# Mutational analysis of a nanobody designed against a bacterial recombinase

The target was a bacterial resolvase/invertase-type recombinase catalytic domain-containing protein.

Target sequence: MSKYVPLRVACDRLGVHANTIRRWADTGQLPSIRTQGNQRLFDIDSYLKEKEGEKRRKICYCRVSSHKQRDDLERQVEFMRRRYPNHEIITDIGSGLNFKRKGLISILDWVSERTVCEIVVAHRDRLVRFGFDLIEWFGKKFSCEIVVLDENKLSPTEELTRDLLSIIHVFSYRMHGLRKYQREIKEDKDIPKPTTNGDSEEMDGNGSICV

Starting nanobody, numbered sequentially along the chain: QVQLVESGGALVQPGGSLRLSCAASGFSVRNSAMRWYRQAPGKEREWVAAISSKSGKTTYEDSVKGRFTISRDDARNTVYLQMNSLKPEDTAVYYCAADKYDSDPDGYIVAYPLHWGQGTQVTVSS

Predicted structure:
């Protein structure tokens, strides 16, 4: 027997935003009813049964690190269209170090929903700079294979250099801040001081790197 | 409602010419990358040509380069494939395809699977 639940429970059960639930109900994808008080209720169990019987999605993922590489992104997309004309294509412009890329996050959400069975990338570094094996493990947990077309291909030198400089910048900033704080500790008469103290840190400078 | 209707397929002799048309409705062809594919009996569908929405740049599969020309008429909302110097190897069902581009409310770029037409038969026979 179907059980109808309110919006909050539907969002929690399906792990999606309320706007998505409303859209699915409006299009008939998610069964819903309205009470006498005009509250909408949703039948999640019937939705999940129907979804288990559907053919799962296949996705190609394309990425470049900056807008200056848009021509390279277009070439990746064209390559995927030639080889995988029936796959969806998701693109991101952003560093492989950035795990908050909206396309990547959306793909991982869909994988966790068991609606995606295949993700195709040209090479490992299109997906992430580090942690490919973690994402591959996550995919396998939800029956989603990650297909790498060229296991030996590396990112463009410009992307690698920019990512390395970004990492060095973060460390240099933190080390500089630590040295500042360490000097301030040494100069403070009220703090017990060891024979050597290398800690100098400026905490206020930590949050300004956003792009 | 998005629709793609191909026309112009025919039987033609080797060395001949043919022009395929793809009439689009439900969207503007100038806002989508448009593509031609073909599928010979018993083979997978293969890419033939594309015209981009950004600049109208054209690209071609190596075996048709110099013989086929993709073009677009924005006023008629139609894409064409002019095929010259036809060979028996060009025998196939030709499909027009359109990229569907949309953004999710969460603000990321999504390219959906291609929209396909129903196809038009081209036969090159001696």
């Amino acid at each position: 027997m179907s059980k109808y639940v309110p919006l909050r429970v539907a969002c929690d059960r399906l792990g999606v935003h309320a706007n998505t639930i409303r859209r699915w109900a409006d299009t008939g994808q998610l069964p819903s009813i309205r009470t006498q008080g005009n509250q909408r209720l949703f039948d999640i169990d019937s939705y999940l049964k129907e979804k288990e019987g559907e053919k799962r999605r296949k996705i190609c993922y394309c990425r470049v690190s900056s807008h200056k590489q848009r021509d390279d992104l277009e070439r990746q997309v064209e390559f995927m269209r030639r080889r995988y004309p029936n796959h969806e294509i998701i693109t991101d412009i952003g560093s492989g170090l950035n795990f908050k890329r909206k396309g990547l996050i959306s793909i991982l959400d869909w994988v966790s929903e068991r609606t995606v069975c295949e993700i195709v990338v040209a090479h490992r570094d299109r997906l992430v700079r580090f942690g490919f094996d973690l994402i591959e493990w996550f995919g396998k947990k939800f029956s989603c294979e990650i297909v790498v077309l060229d296991e030996n291909k590396l990112s463009p030198t410009e992307e690698l250099t920019r990512d390395l400089l970004s990492i060095i910048h973060v460390f240099s900033y933190r080390m500089h801040g630590l040295r500042k704080y360490q000097r301030e500790i040494k100069e403070d008469k009220d703090i017990p001081k060891p024979t050597t103290n290398g800690d100098s840190e400026e905490m206020d400078g930590n949050g300004s790197i956003c792009v | 409602q998005v629709q793609l209707v191909e026309s112009g397929g025919a039987l033609v002799q080797p060395g001949g010419s043919l022009r395929l048309s793809c009439a689009a409705s439900g969207f503007s062809v100038r806002n989508s990358a448009m593509r031609w594919y073909r599928q010979a009996p018993g083979k997978e569908r293969e890419w033939v040509a594309a015209i981009s929405s950004k600049s109208g740049k054209t690209t071609y599969e190596d075996s048709v380069k110099g013989r086929f020309t993709i073009s677009r008429d924005d006023a008629r909302n139609t894409v064409y494939l002019q095929m010259n110097s036809l060979k028996p190897e060009d025998t196939a069902v030709y499909y027009c395809a359109a990229d569907k581009y949309d953004s999710d409310p969460d603000g990321y770029i999504v390219a959906y699977p291609l929209h396909w037409g129903q196809g038009t038969q081209v036969t090159v026979s001696s």

All structures and binding effects described here came from computation rather than measurement.

## 1. Positions 99, 110 and 111

The first mutant combined D to S at position 99, V to W at position 110 and A to E at position 111, all in CDR3. Originally, D99 formed a salt bridge with target R81, V110 touched target I90, and A111 packed and paired backbones with target I89. In this mutant, the predicted interaction was weakened. No reliable pose emerged, although losing the salt bridge may have contributed.

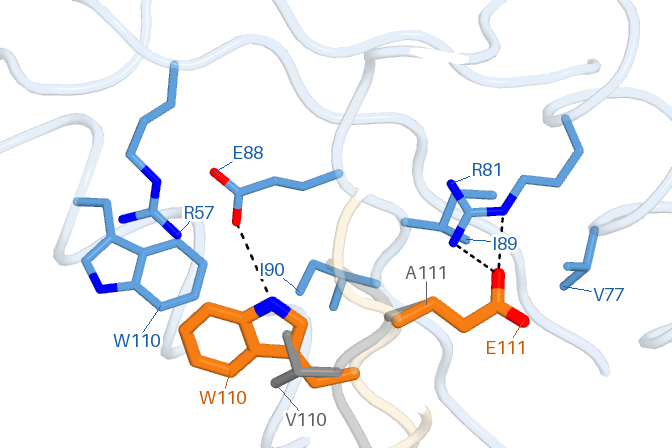
Binder mutations V to W at position 110 and A to E at position 111 near target I89 and I90, with old side chains gray, new ones orange and target residues blue. These views use one predicted model apiece and draw its polar contacts as dashes; the text follows the consensus of the predictions, so the two can differ.

## 2. Position 111

The mutation A to I at position 111, opposite target I89, was made alone. Benchmarked against the starting design, it ranked about equally for predicted binding and was not kept. Isoleucine preserved the backbone bond and reached target V77, suggesting room for a larger hydrophobic group.

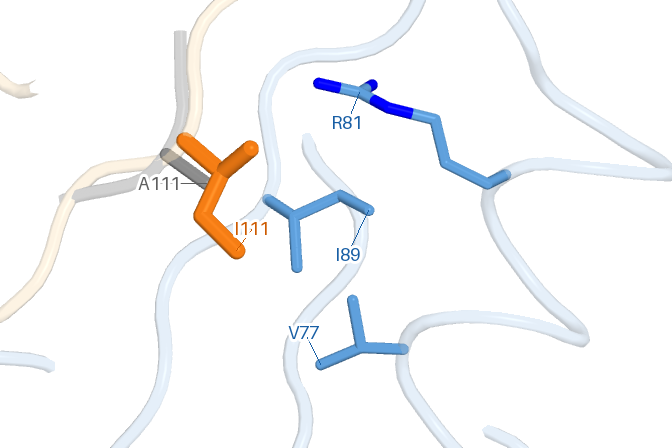
A to I at binder position 111, with target V77, R81 and I89.

## 3. Positions 99 and 108

D to Y at position 99 replaced the partner of target R81, while Y to V at position 108 removed a CDR3 ring resting on target K102 and G103. Introducing both sharply lowered predicted affinity. The complex could not be modelled confidently, and the two effects could not be separated.

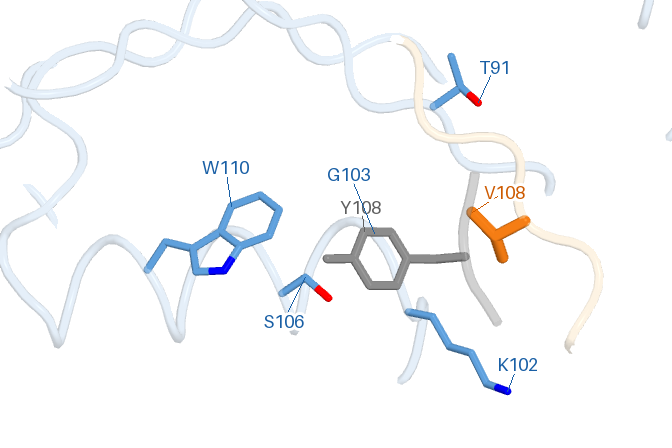
Y to V at binder position 108, overlaid on the earlier pose near target K102 and G103.

## 4. Positions 108 and 113

Y to V at position 108 was next paired with P to H at position 113, where the CDR3 proline lay against target E88. The computed interaction was weakened, with no dependable pose. The decline was smaller than in the preceding mutant, consistent with a benefit from retaining D99.

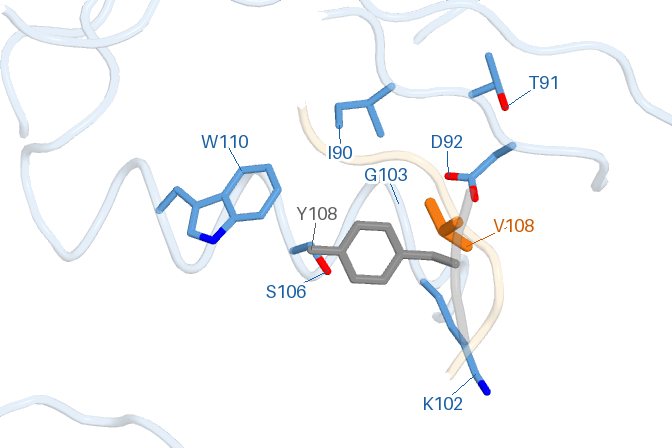
Y to V at binder position 108, superimposed on the earlier pose beside target T91, K102 and G103.

## 5. Positions 52, 109 and 112

This mutant carried S to I at position 52 in CDR2, with I to W at position 109 and Y to L at position 112 in CDR3. S52 had no stable contact, I109 grazed target I90 and T91, and the Y112 backbone bonded to target R81. Against the starting design, the mutant ranked higher for predicted binding and became the best design so far.

I52 now packed against target E74 and E78, while L112 kept the backbone bond. W109 touched target V77 and T91 and hydrogen-bonded to the latter, including backbone to backbone. Added packing and backbone pairing probably helped, although no mutation could be credited alone.

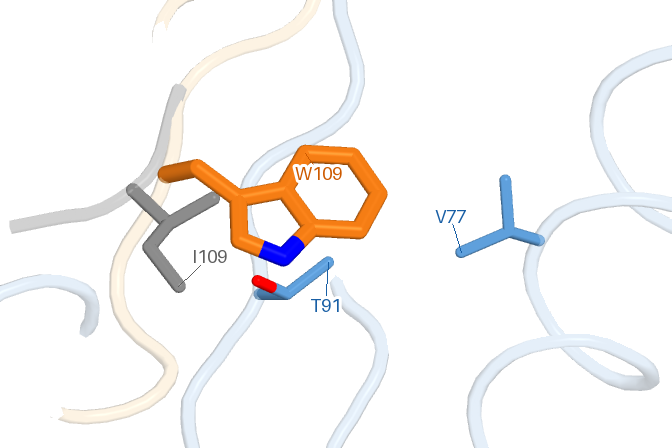
I to W at binder position 109, with target V77 and T91.

## 6. Position 114

L to Q at position 114 altered a CDR3 residue that touched target R81 and P85 and shared a backbone bond with the latter. Introducing glutamine raised predicted affinity, and it was carried forward. Q114 retained only the R81 packing, while binder L112 gained a backbone bond with target I89. A polar side chain may have suited the charged surroundings and let the loop settle.

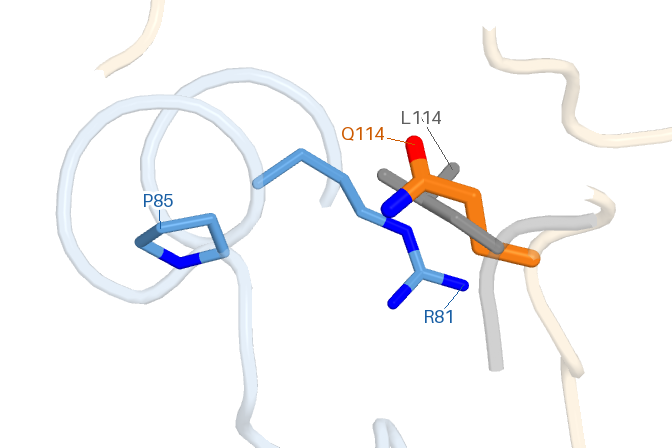
L to Q at binder position 114 near target R81 and P85, with the old binder overlaid on the new pose.

## 7. Positions 99 and 101

D to G at position 99 accompanied Y to N at position 101 in CDR3. D99 bridged to target R81 while lying near the like charge of target E78, to which Y101 hydrogen-bonded. In this mutant, the predicted interaction was greatly weakened. No trustworthy structure resulted, but losing both polar links plausibly outweighed any relief of repulsion.

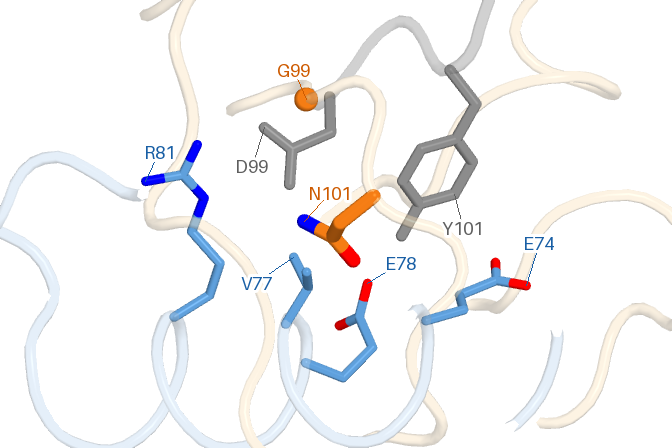
Binder mutations D to G at position 99 and Y to N at position 101, placed on the earlier pose near target E78 and R81.

## 8. Positions 35, 53 and 54

R to L at position 35 in CDR1 was combined with S to R at position 53 and K to N at position 54 in CDR2. Only R35 had steady contacts, forming a salt bridge with target E78 and lying against target R81 despite their like charges. Compared with the best design so far, the mutant ranked far lower for predicted binding. Its pose was uncertain, but leucine's inability to pair with E78 offered one explanation.

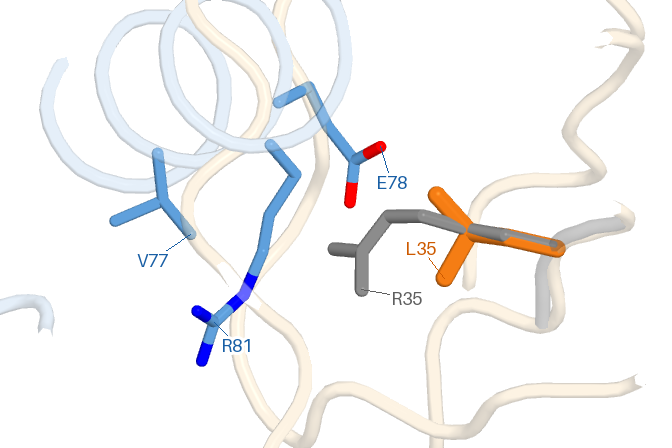
R to L at binder position 35, overlaid on the earlier pose beside target E78 and R81.

## 9. Position 110

V to E at position 110 changed a residue that paired backbones with target T91 and touched target K102. Introducing glutamate greatly lowered predicted affinity and left no reliable pose. Despite the nearby lysine, the cost of partly burying a charge may have disrupted the backbone pairing.

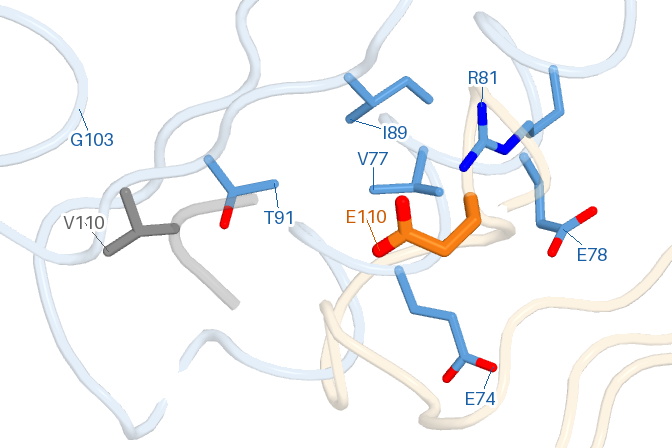
V to E at binder position 110, placed on the earlier pose near target I89, T91 and G103.

## 10. Position 50

A to R at position 50 enlarged a CDR2 residue that only brushed target E78. In this mutant, the computed interaction was severely weakened. No convincing pose was found; arginine could in principle pair with E78, but was perhaps too bulky for the space.

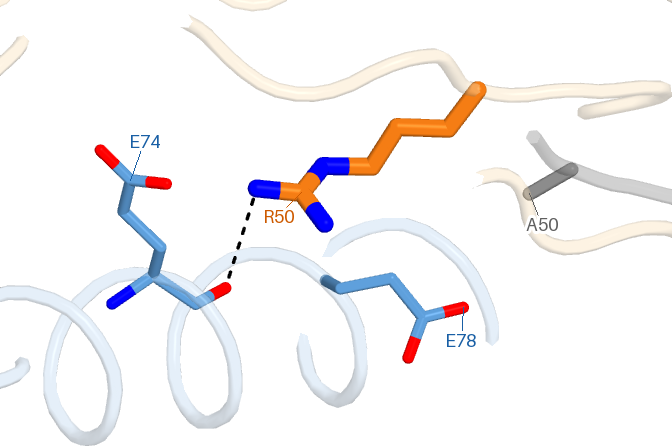
A to R at binder position 50, with target E74 and E78.

## 11. Positions 99 and 112

D to N at position 99 neutralized the partner of target R81. L to W at position 112 enlarged a residue that touched target V77 and I89 and bonded through its backbone to R81 and I89. Benchmarked against the best design so far, the mutant ranked far lower for predicted binding. Without a dependable structure, both charge loss and crowding remained possible causes.

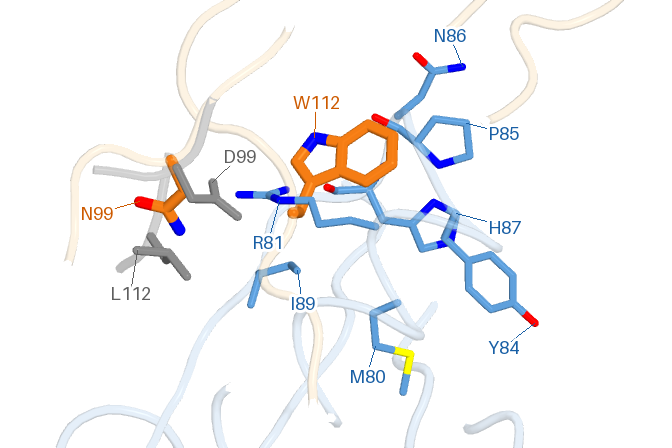
Binder mutations D to N at position 99 and L to W at position 112, overlaid on the earlier pose near target R81 and I89.

## 12. Positions 54 and 113

K to R at position 54 was paired with P to K at position 113. K54 had no steady partner, and P113 by now only skimmed target R81. Introducing the pair raised predicted affinity, and both were retained.

R54 made no stable contact, whereas K113 packed against target E88. Binder Y108, W109 and V110 gained contacts with target H67, D92 and T91, respectively, and D99 was no longer close to target E78, although L112 lost its contacts with target V77 and R81. Charge complementarity near E88 and release of the proline constraint may have contributed.

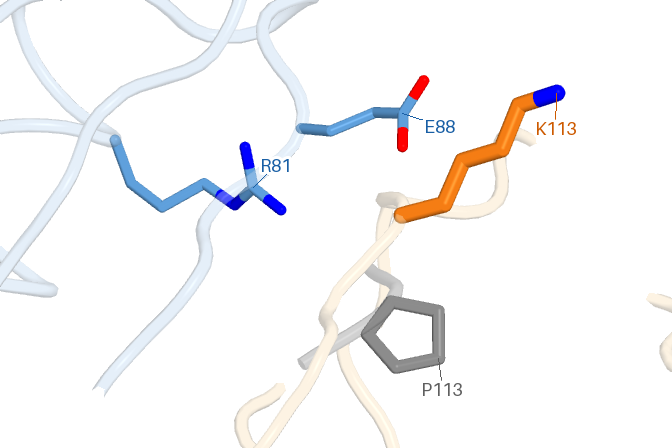
P to K at binder position 113, with target R81 and E88.

## 13. Positions 108 and 111

This mutant combined Y to D at position 108 with A to I at position 111. Y108 touched target H67 and I93, pairing backbones with the latter, while A111 grazed target I89 and I90. The predicted interaction was strengthened, making this the best design so far.

D108 kept the backbone bond and hydrogen-bonded to H67, and I111 packed against target I90 and W110. The backbones of binder P105 and L112 gained bonds to target R70 and R81, respectively. Because isoleucine had earlier been neutral, the gain may have reflected either the aspartate or the changed surroundings of position 111.

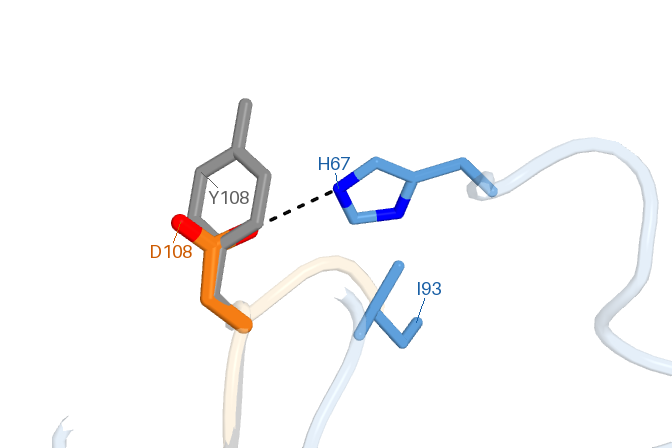
Y to D at binder position 108, with target H67 and I93.

## 14. Positions 57 and 58

K to R at position 57 and T to K at position 58 altered CDR2 residues lacking stable contacts. Against the best design so far, the mutant ranked about equally for predicted binding and was set aside. R57 only brushed target E74 and R75, and K58 found no partner, suggesting that both were peripheral.

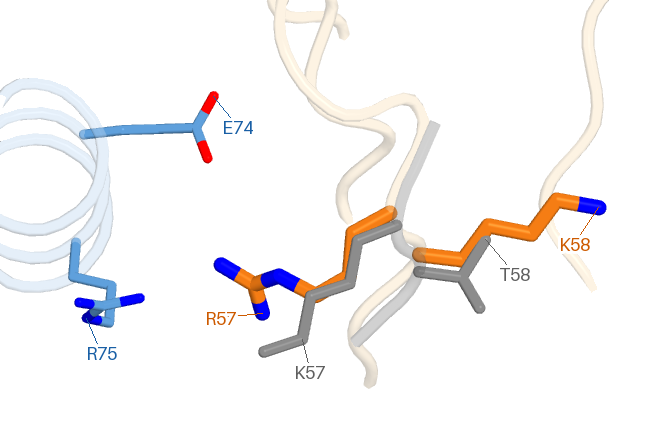
Binder mutations K to R at position 57 and T to K at position 58, with target E74 and R75.

## 15. Positions 35, 52 and 54

R to K at position 35, I to K at position 52 and R to Y at position 54 were made together. R35 bridged to target E78, I52 rested on target E74 and E78, and R54 lay near the like-charged target R70. Introducing them sharply lowered predicted affinity and left the pose unresolved. Lysines may have matched the acidic patch in charge without reproducing arginine's geometry or isoleucine's packing.

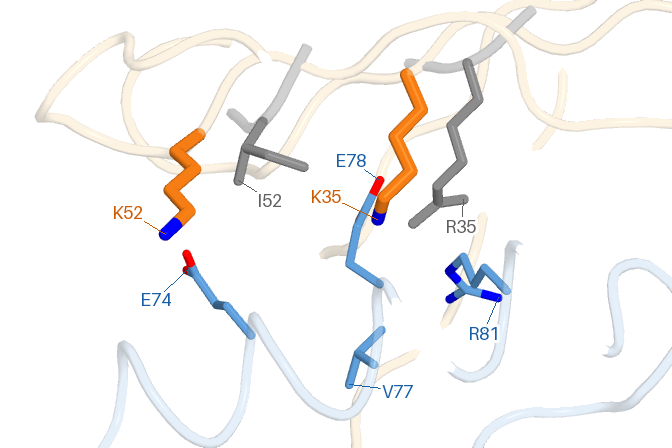
Binder mutations R to K at position 35 and I to K at position 52, with target E74, E78 and R81.

## 16. Positions 53 and 110

S to A at position 53 accompanied V to T at position 110. S53 lacked a steady contact, while V110 bonded through its backbone to target T91. In this mutant, the predicted interaction was preserved, and neither mutation was adopted. A53 remained unengaged and T110 kept the backbone bonds, probably because threonine, unlike glutamate, is uncharged and shaped like valine.

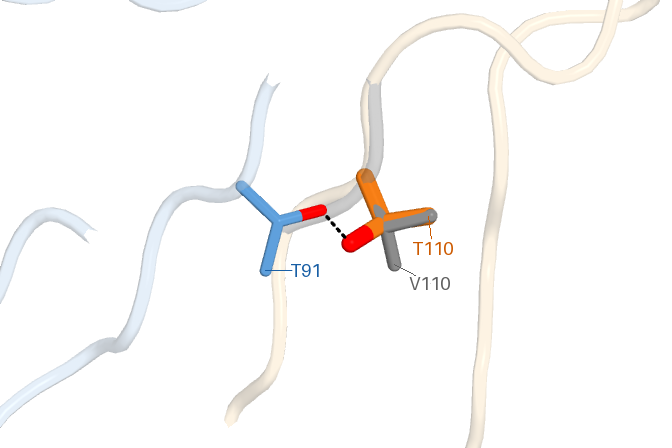
V to T at binder position 110, with target T91.

## The resulting design and the target's preferences

Mutant 13 was the best design overall and ranked far above the start for predicted binding. It carried I52, R54, D108, W109, I111, L112, K113 and Q114.

Final sequence: QVQLVESGGALVQPGGSLRLSCAASGFSVRNSAMRWYRQAPGKEREWVAAIISRSGKTTYEDSVKGRFTISRDDARNTVYLQMNSLKPEDTAVYYCAADKYDSDPDGDWVILKQHWGQGTQVTVSS

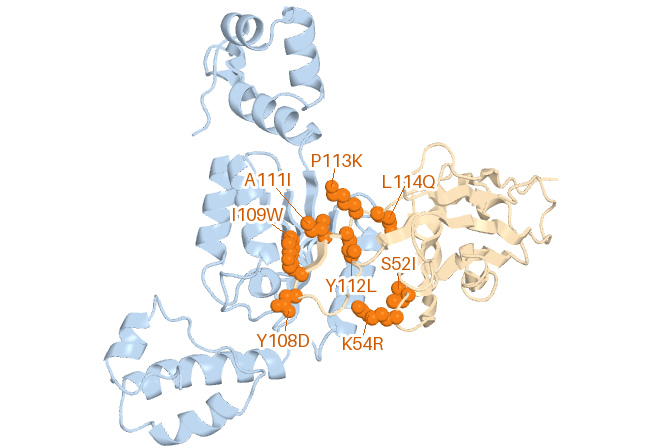
The final complex, with the target pale blue, the binder pale orange and side chains that differ from the start as orange spheres.

The predictions favored a CDR3 running alongside the target strand, with binder positions 108, 110 and 112 pairing backbones with target I93, T91 and I89. The preferred side chains were a hydrogen-bonding aspartate at 108, a large aromatic at 109, a compact uncharged residue at 110, aliphatic residues at 111 and 112, lysine at 113 and glutamine at 114. Of the gains, only that at 114 was isolated.

Against the target helix, the predictions favored keeping binder R35 and D99 opposite target E78 and R81, with isoleucine packing at 52. Framework residues Y37, W47 and W116 contacted target R81, R82, P85 and N86 but were never varied. The changes to avoid were glutamate at 110 and arginine at 50, and probably any replacement of R35 or D99, which always ranked lower but was only examined alongside other mutations.